Researcher: The target is the archaeal large ribosomal subunit protein uL29: MAALKTADIRNMSVEERNQKLKELRDELMHERGVSAMGGAPSSPGAIRALRLNIARILTVQKEEEEI

The starting nanobody, numbered sequentially along its chain, is: QVQLVESGGGSVQAGGSLRLSCVASGDLSDYDLVGWFRQAPGKEREGVAALTTSSGTTYYADSVKGRFTVSLDNAKNTVYLQMNSLKPEDTALYYCAALYEPLGSPGSPPGEWYWGQGTQVTVSA

Predicted starting complex, target first:
């Protein structure tokens, strides 16, 4: 998974950030569920990359006072 | 901390069925994943089945697919494991488990699973 750039996140609307956040959280839960069952990750470091991108979106949402 | 109490274990012949139950002290819907792990003597604990509380999406170990079903009853705050077509290799201590994933800062450690005390399942040939 590629890192989201902060500039791209800031250019999103409120709705776009919320939708992206939902998508990433769903992907994270999928990776955690597969990993718990002994499955291979979709890519090396997928869980960490997802957690980082989620954190980046949350940071922007806090800066914009959306949350 | 959530406290998890498993029940429904026992002895059964191969081909038989059992249903495990797990009652939680805290609201299971506050967790991201709930499910079941198992550990046979001398082996590492392994995942068996889990579900995402928000969506109901389920995950199964390959060794149990088609035979085991995990479900959650939010009203009873209870997670179940229906085990059909049991085999001797399913013999293990079965743990109820819940996972909360803390999110926010990039440096946060990944969430860890919370476990119950376990209920024994023994499948004889």
């Amino acid at each position: 998974m590629a890192a989201l750039k902060t500039a791209d996140i800031r250019n999103m609307s409120v709705e776009e950030r919320n939708q992206k956040l939902k998508e990433l959280r769903d992907e994270l839960m999928h990776e955690r569920g597969v990993s718990a069952m002994g499955g291979a990750p979709s890519s090396p470091g997928a869980i960490r990359a997802l957690r980082l991108n989620i954190a980046r979106i949350l940071t922007v949402q806090k800066e914009e006072e959306e949350i | 901390q959530v406290q998890l109490v498993e029940s429904g274990g026992g002895s059964v012949q191969a081909g038989g069925s059992l249903r495990l139950s797990c009652v939680a002290s805290g609201d299971l819907s506050d967790y991201d994943l709930v499910g079941w792990f198992r550990q046979a003597p001398g082996k590492e604990r392994e995942g068996v089945a889990a579900l995402t509380t928000s969506s109901g999406t389920t995950y199964y170990a390959d060794s149990v697919k088609g035979r085991f079903t995990v479900s959650l009853d939010n009203a009873k705050n209870t997670v179940y494991l229906q085990m059909n077509s049991l085999k001797p290799e399913d013999t293990a201590l079965y743990y109820c488990a819940a996972l909360y994933e803390p999110l926010g800062s990039p440096g946060s450690p990944p969430g860890e699973w919370y476990w119950g005390q376990g209920t024994q399942v023994t499948v004889s040939a």

Modeller: All structures and binding outcomes here are computed predictions, and none has been measured.

Researcher: The binder's Gly104, in CDR3, only grazes the target's Ala55 and Leu58. Is serine in place of Gly104 likely to harm binding?

Modeller: No, it is predicted to be neutral, so the starting design remains the baseline. Serine brushes the target's Arg25 and Leu58. Nearby contacts are traded: the binder's Leu103 gains a backbone hydrogen bond to Arg25, for instance, while its Pro102 loses one to the target's Arg51.

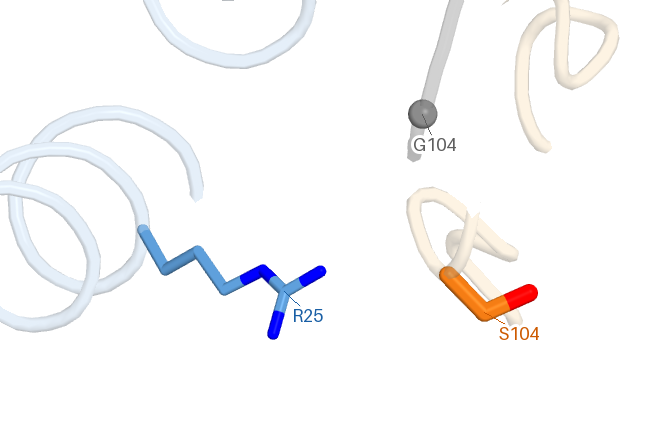
Serine in place of Gly104 near the target's Arg25, with the old binder laid onto the new pose, the old residue gray, the new one orange and the target blue. Here and below, any dashes link polar atoms that lie close in one sampled model; only those that persist from model to model count as bonds in the text.

Researcher: Pro110, also in CDR3, lightly touches the target's Arg32 and Arg51. Does binding get worse or better with alanine in place of Pro110?

Modeller: Most likely neither, and the baseline stands. Alanine keeps the same faint contacts, although the binder's Gly111 loses its backbone hydrogen bond to Arg32. The proline ring seems dispensable.

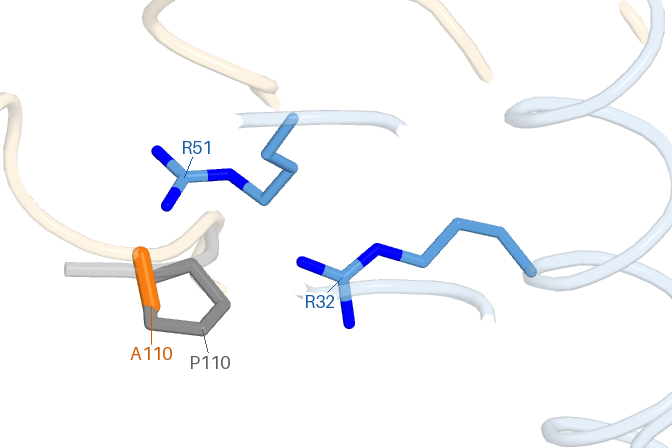
Alanine in place of Pro110, with the target's Arg32 and Arg51.

Researcher: Glu101 in CDR3 forms salt bridges with the target's Arg32 and Arg51 and lies against Leu28 and Met29. Any binding benefit from threonine in place of Glu101?

Modeller: None. It is a large predicted liability and is dropped. The variant cannot be placed on the target with confidence. Threonine is short and uncharged, so it presumably leaves the arginines without their negative partner.

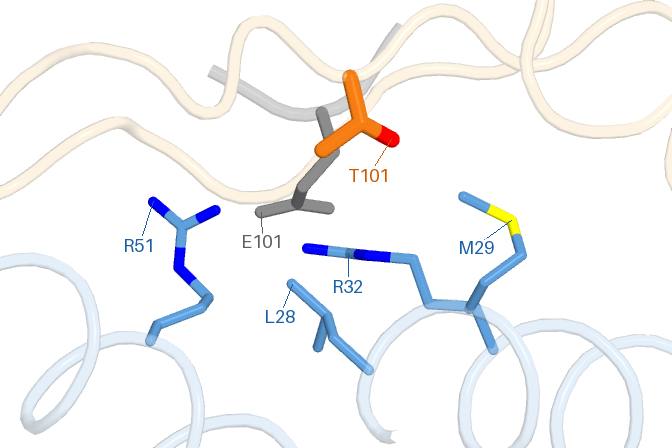
Threonine in place of Glu101, with the target's Leu28, Met29, Arg32 and Arg51.

Researcher: Tyr59 in CDR2 rests on the target's His30, Gly33 and Val34. Is serine in place of Tyr59 likely to be harmful?

Modeller: Yes, it is predicted to harm binding, so tyrosine stays. Serine retains only Gly33, and a new salt bridge from the binder's Asp32 to the target's Arg25 does not compensate. A glycine leaves an open spot on a helix where a flat ring can lie, and serine is probably too small to cover that patch.

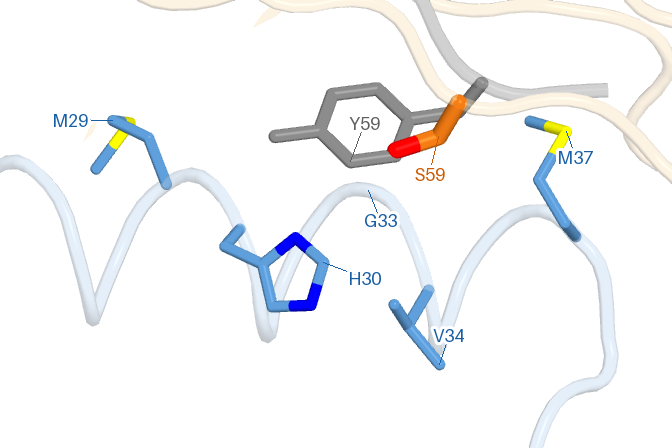
Serine in place of Tyr59, with the target's Met29, His30, Gly33, Val34 and Met37.

Researcher: Back at Pro110, on the fringe of the target's Arg32 and Arg51, is binding worse or better with glutamate in its place?

Modeller: Most likely neither, so it is not kept. Glutamate just grazes Arg51 and makes no salt bridge, and the binder's Gly111 again loses its hydrogen bond to Arg32. Simply putting a negative charge near arginines appears not to be enough.

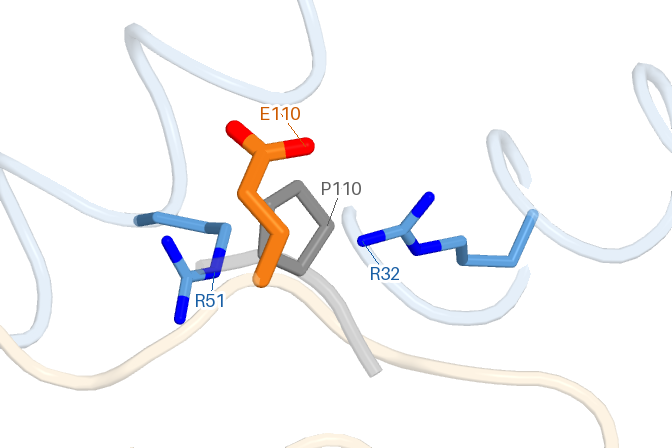
Glutamate in place of Pro110, with the target's Arg32 and Arg51.

Researcher: Any benefit from glycine in place of Pro110, beside those same arginines?

Modeller: Yes, a predicted binding benefit, and this variant becomes the baseline. The contacts do not explain it: glycine touches the arginines just as lightly, and backbone hydrogen bonds are lost from the binder's Pro109 to Arg51 and from its Gly111 to Arg32. Since alanine and glutamate bring no gain, glycine's unusual backbone freedom may let the loop settle more comfortably.

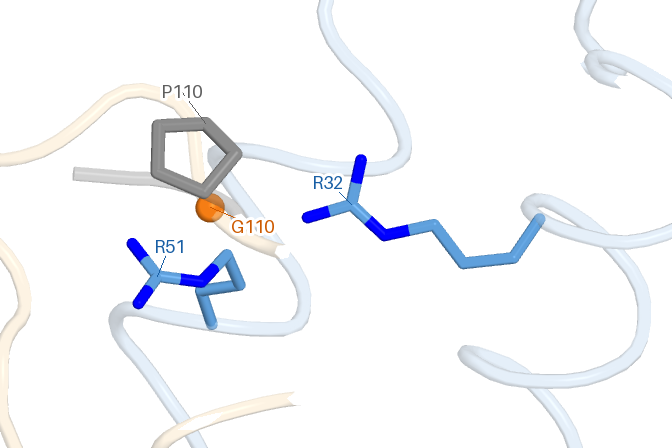
Glycine in place of Pro110, with the target's Arg32 and Arg51.

Researcher: In this baseline, Glu101 still bridges the target's Arg32 and Arg51 and contacts Leu28 and Met29. Is phenylalanine in place of Glu101 likely to hurt?

Modeller: Yes, the predicted harm to binding is large, and glutamate stays. No reliable bound arrangement emerges. A ring could in principle suit leucine and methionine, but it cannot form salt bridges. With both a small polar residue and a large hydrophobic one faring badly, the charge is probably what matters.

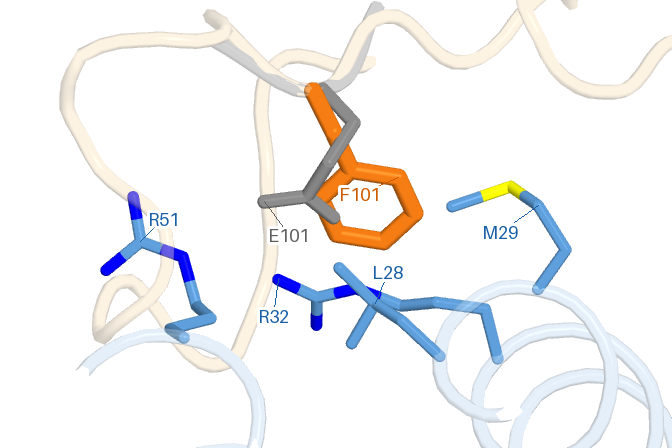
Phenylalanine in place of Glu101, laid onto the earlier design's pose, with the target's Leu28, Met29, Arg32 and Arg51.

Researcher: Pro109 in CDR3 now makes a backbone hydrogen bond to the target's Arg32. Does binding get worse or better with valine in place of Pro109?

Modeller: Most likely neither, and the baseline is unchanged. Valine lacks that bond and only skims the target's Arg51, which suggests the bond contributes little.

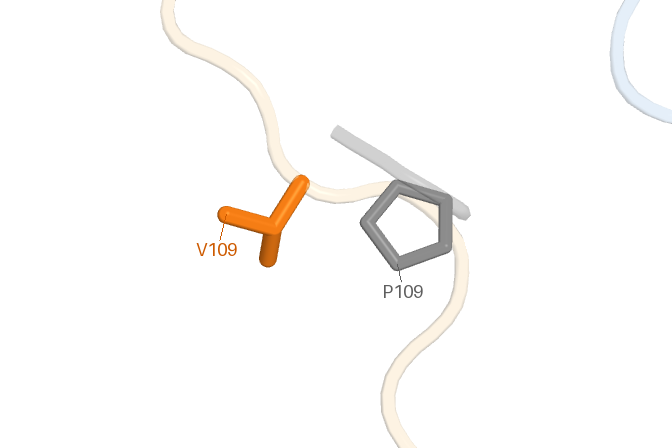
Valine in place of Pro109, with the old binder laid onto the new pose and no target residue close enough to draw.

Researcher: Tyr59 still covers the target's His30, Gly33 and Val34. With Gly110 present, is there any benefit from serine in place of Tyr59?

Modeller: None. This time it is a large predicted liability, and it is set aside. Serine makes only faint contact with the target's Gly33 and Met37. The binder's Pro102 and Ser108 also lose their backbone hydrogen bonds to Arg51, despite gains elsewhere in CDR3. Removing the ring may unsettle how the whole nanobody sits.

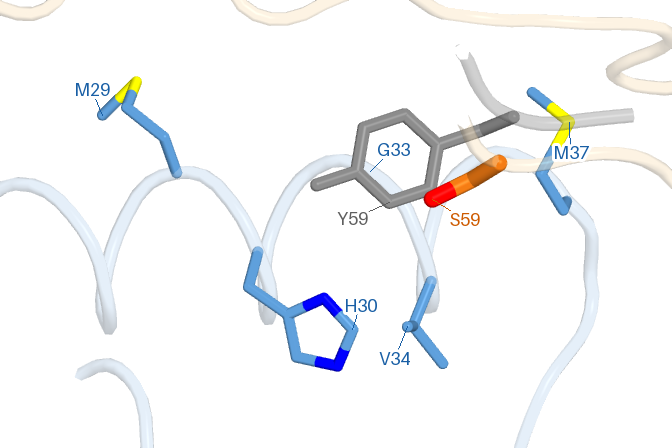
Serine in place of Tyr59 in the Gly110 design, with the target's Met29, His30, Gly33, Val34 and Met37.

Researcher: Gly111 in CDR3 is only in marginal contact with the target's Arg32. Is tryptophan in place of Gly111 likely to be harmful?

Modeller: Yes, predicted binding is far worse, so glycine stays. Tryptophan does settle against Arg32, often a favorable pairing, so the contacts do not account for the loss. The loop may need glycine's flexibility here, or may accommodate so much bulk poorly.

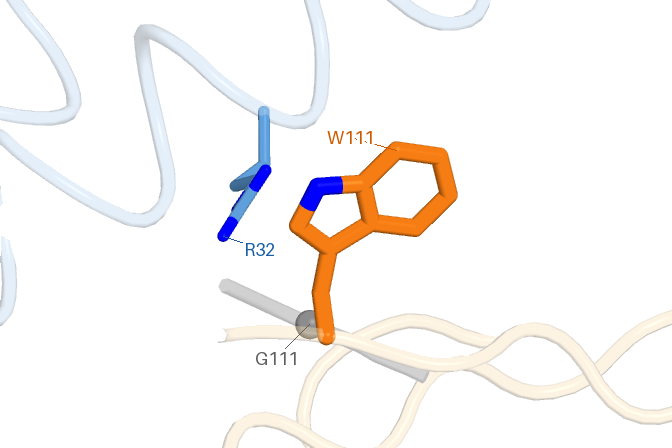
Tryptophan in place of Gly111, with the target's Arg32.

Researcher: Is binding worse or better with proline in place of Tyr59, the ring over the target's His30, Gly33 and Val34?

Modeller: Worse, most likely, and it is not carried forward. Proline contacts Gly33, Val34 and Met37 but misses His30. The binder gains contacts elsewhere, including the salt bridge from its Asp32 to the target's Arg25, while its Pro102 and Ser108 lose backbone hydrogen bonds to Arg51. Like serine, proline probably lacks the reach to span the patch, and it may also strain the strand.

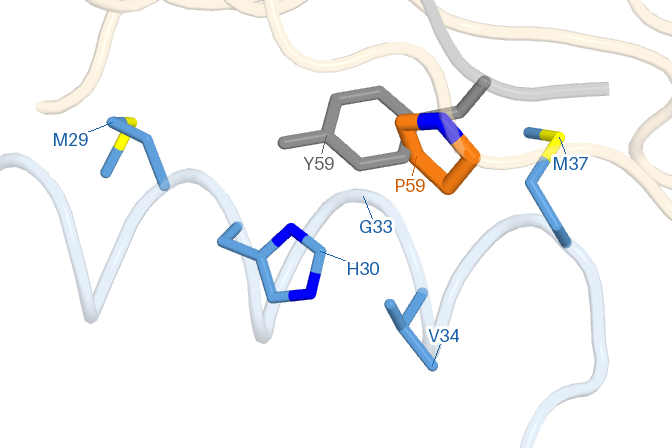
Proline in place of Tyr59, with the target's Met29, His30, Gly33, Val34 and Met37.

Researcher: Any benefit from phenylalanine in place of Tyr59, against that same patch?

Modeller: Yes, binding is predicted to improve, and the new baseline carries Phe59 along with Gly110. Phenylalanine keeps the target's His30, Gly33 and Val34 and adds Met37. The aromatic ring, which serine and proline lack, seems to be the useful part, and losing the hydroxyl may suit this largely nonpolar surface.

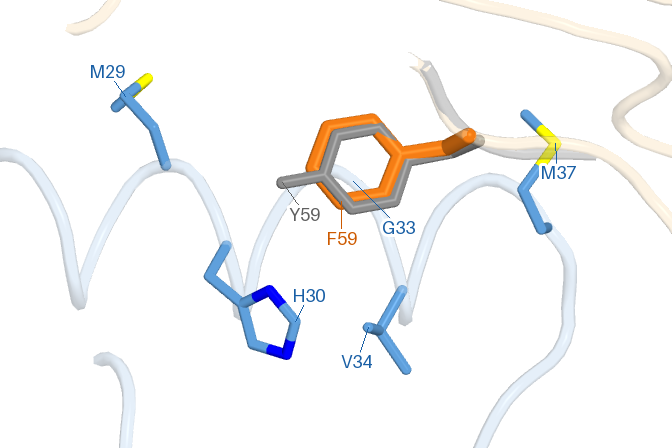
Phenylalanine in place of Tyr59, with the target's Met29, His30, Gly33, Val34 and Met37.

Researcher: Ser108 in CDR3 hydrogen bonds to the target's Arg51 through both backbone and side chain. Is threonine in place of Ser108 likely to be harmful?

Modeller: No, it is likely neutral, and serine stays. Threonine keeps only the backbone bond, while the binder's Pro109 gains a backbone bond to Arg51. The loop seems able to satisfy this arginine in more than one way.

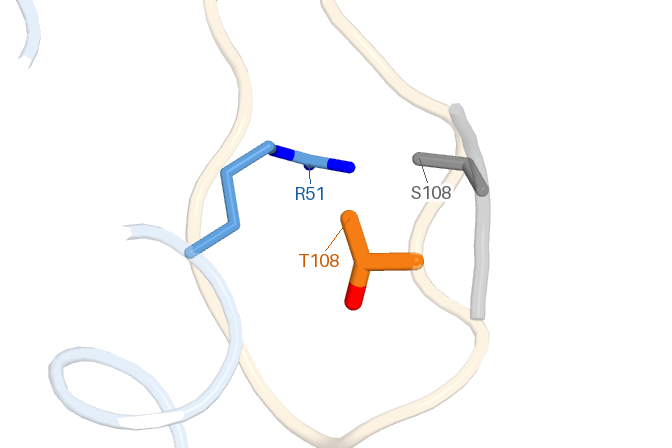
Threonine in place of Ser108, with the old binder laid onto the new pose and the target's Arg51 shown.

Researcher: In the current baseline, Pro109 just brushes the target's Arg32 and Arg51. Is binding worse or better with glycine in place of Pro109?

Modeller: Most likely neither, so the baseline holds. Glycine keeps a light touch on Arg51. As with valine, the side chain seems to matter little, and glycine's predicted benefit at position 110 does not extend next door.

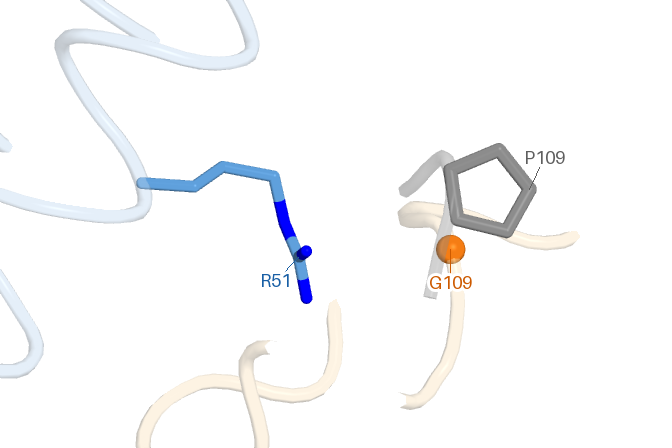
Glycine in place of Pro109, with the target's Arg51.

Researcher: Any benefit from aspartate in place of Gly104, which skims the target's Ala55 and Leu58?

Modeller: No benefit and no harm are predicted, and it is not adopted. Aspartate makes no consistent contact with the target. Those nonpolar residues offer a charge nothing to pair with, so it probably stays in solvent.

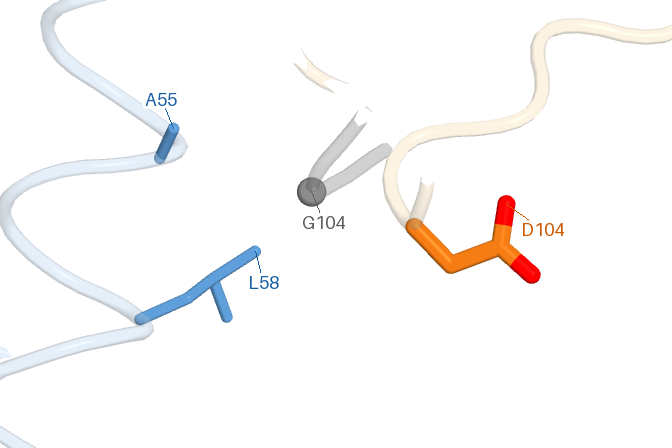
Aspartate in place of Gly104, with the target's Ala55 and Leu58.

Researcher: Gly107 in CDR3 has no lasting contact with the target. Is aspartate in place of Gly107 likely to hurt binding?

Modeller: No, it is likely neutral, and the baseline stays. Aspartate does not engage the target either, so its charge seems too remote from the arginines to count.

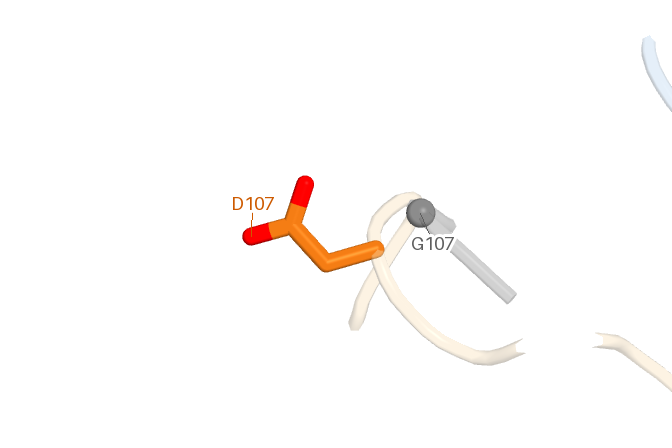
Aspartate in place of Gly107, with no target residue close enough to draw.

Researcher: Thr52 in CDR2 now only grazes the target's Met29. Does binding get worse or better with valine in place of Thr52?

Modeller: Most likely neither, so threonine remains. Valine sits more snugly against Met29, as might be expected when a methyl replaces a hydroxyl, but the extra contact is apparently too modest to matter.

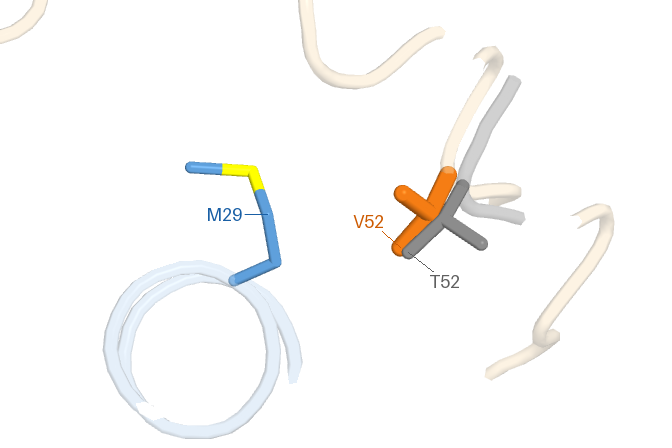
Valine in place of Thr52, with the target's Met29.

Researcher: Pro102 in CDR3 makes a backbone hydrogen bond to the target's Arg51. Any benefit from leucine in place of Pro102?

Modeller: Neither benefit nor harm is predicted, and proline stays. Leucine preserves the bond, presumably because it offers the same backbone carbonyl. The binder's Ser108 loses its side-chain bond to Arg51 at no evident cost.

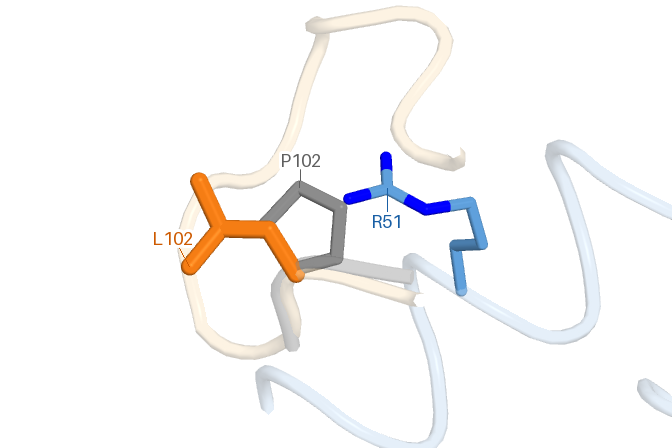
Leucine in place of Pro102, with the target's Arg51.

Researcher: Which design comes out best overall?

Modeller: The one with phenylalanine in place of Tyr59 and glycine in place of Pro110. It is predicted to bind better than the starting design, with moderate confidence in the modelled interface. Its sequence is: QVQLVESGGGSVQAGGSLRLSCVASGDLSDYDLVGWFRQAPGKEREGVAALTTSSGTTFYADSVKGRFTVSLDNAKNTVYLQMNSLKPEDTALYYCAALYEPLGSPGSPGGEWYWGQGTQVTVSA

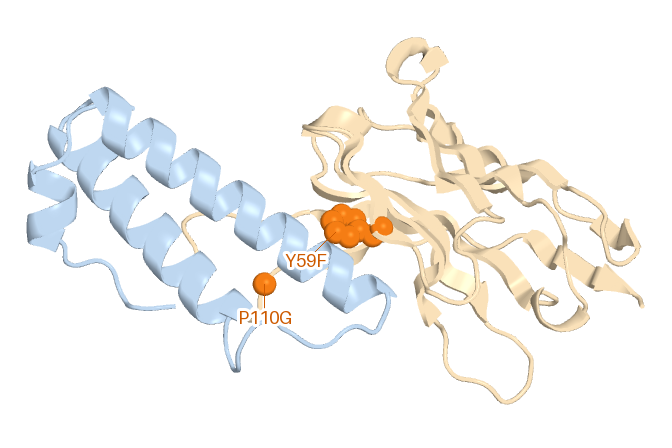
The whole final complex, with the target pale blue, the binder pale orange and the residues that differ from the start as orange spheres.

Researcher: What does this target want from a binder?

Modeller: The predictions favor a glutamate at binder position 101, bridging the target's Arg32 and Arg51, with CDR3 backbone groups also hydrogen bonding to Arg51. They favor an aromatic ring at 59, phenylalanine over tyrosine, lying across the target's His30, Gly33, Val34 and Met37. They also favor glycine at 110 and keeping it at 111, possibly for loop shape.

Around these, the binder's Asp32 pairs with the target's Arg25, and its Leu33, Leu99, Leu103, Pro106 and Trp113 lie against the target's helices, though no replacement tests them. Binder positions 52, 102, 104 and 107 to 109 tolerate the replacements tried without a predicted gain, and extra acidic residues at the edges add nothing. The changes to avoid, by these predictions, are removing the charge at 101, giving up the aromatic ring at 59, and putting a residue as bulky as tryptophan at 111.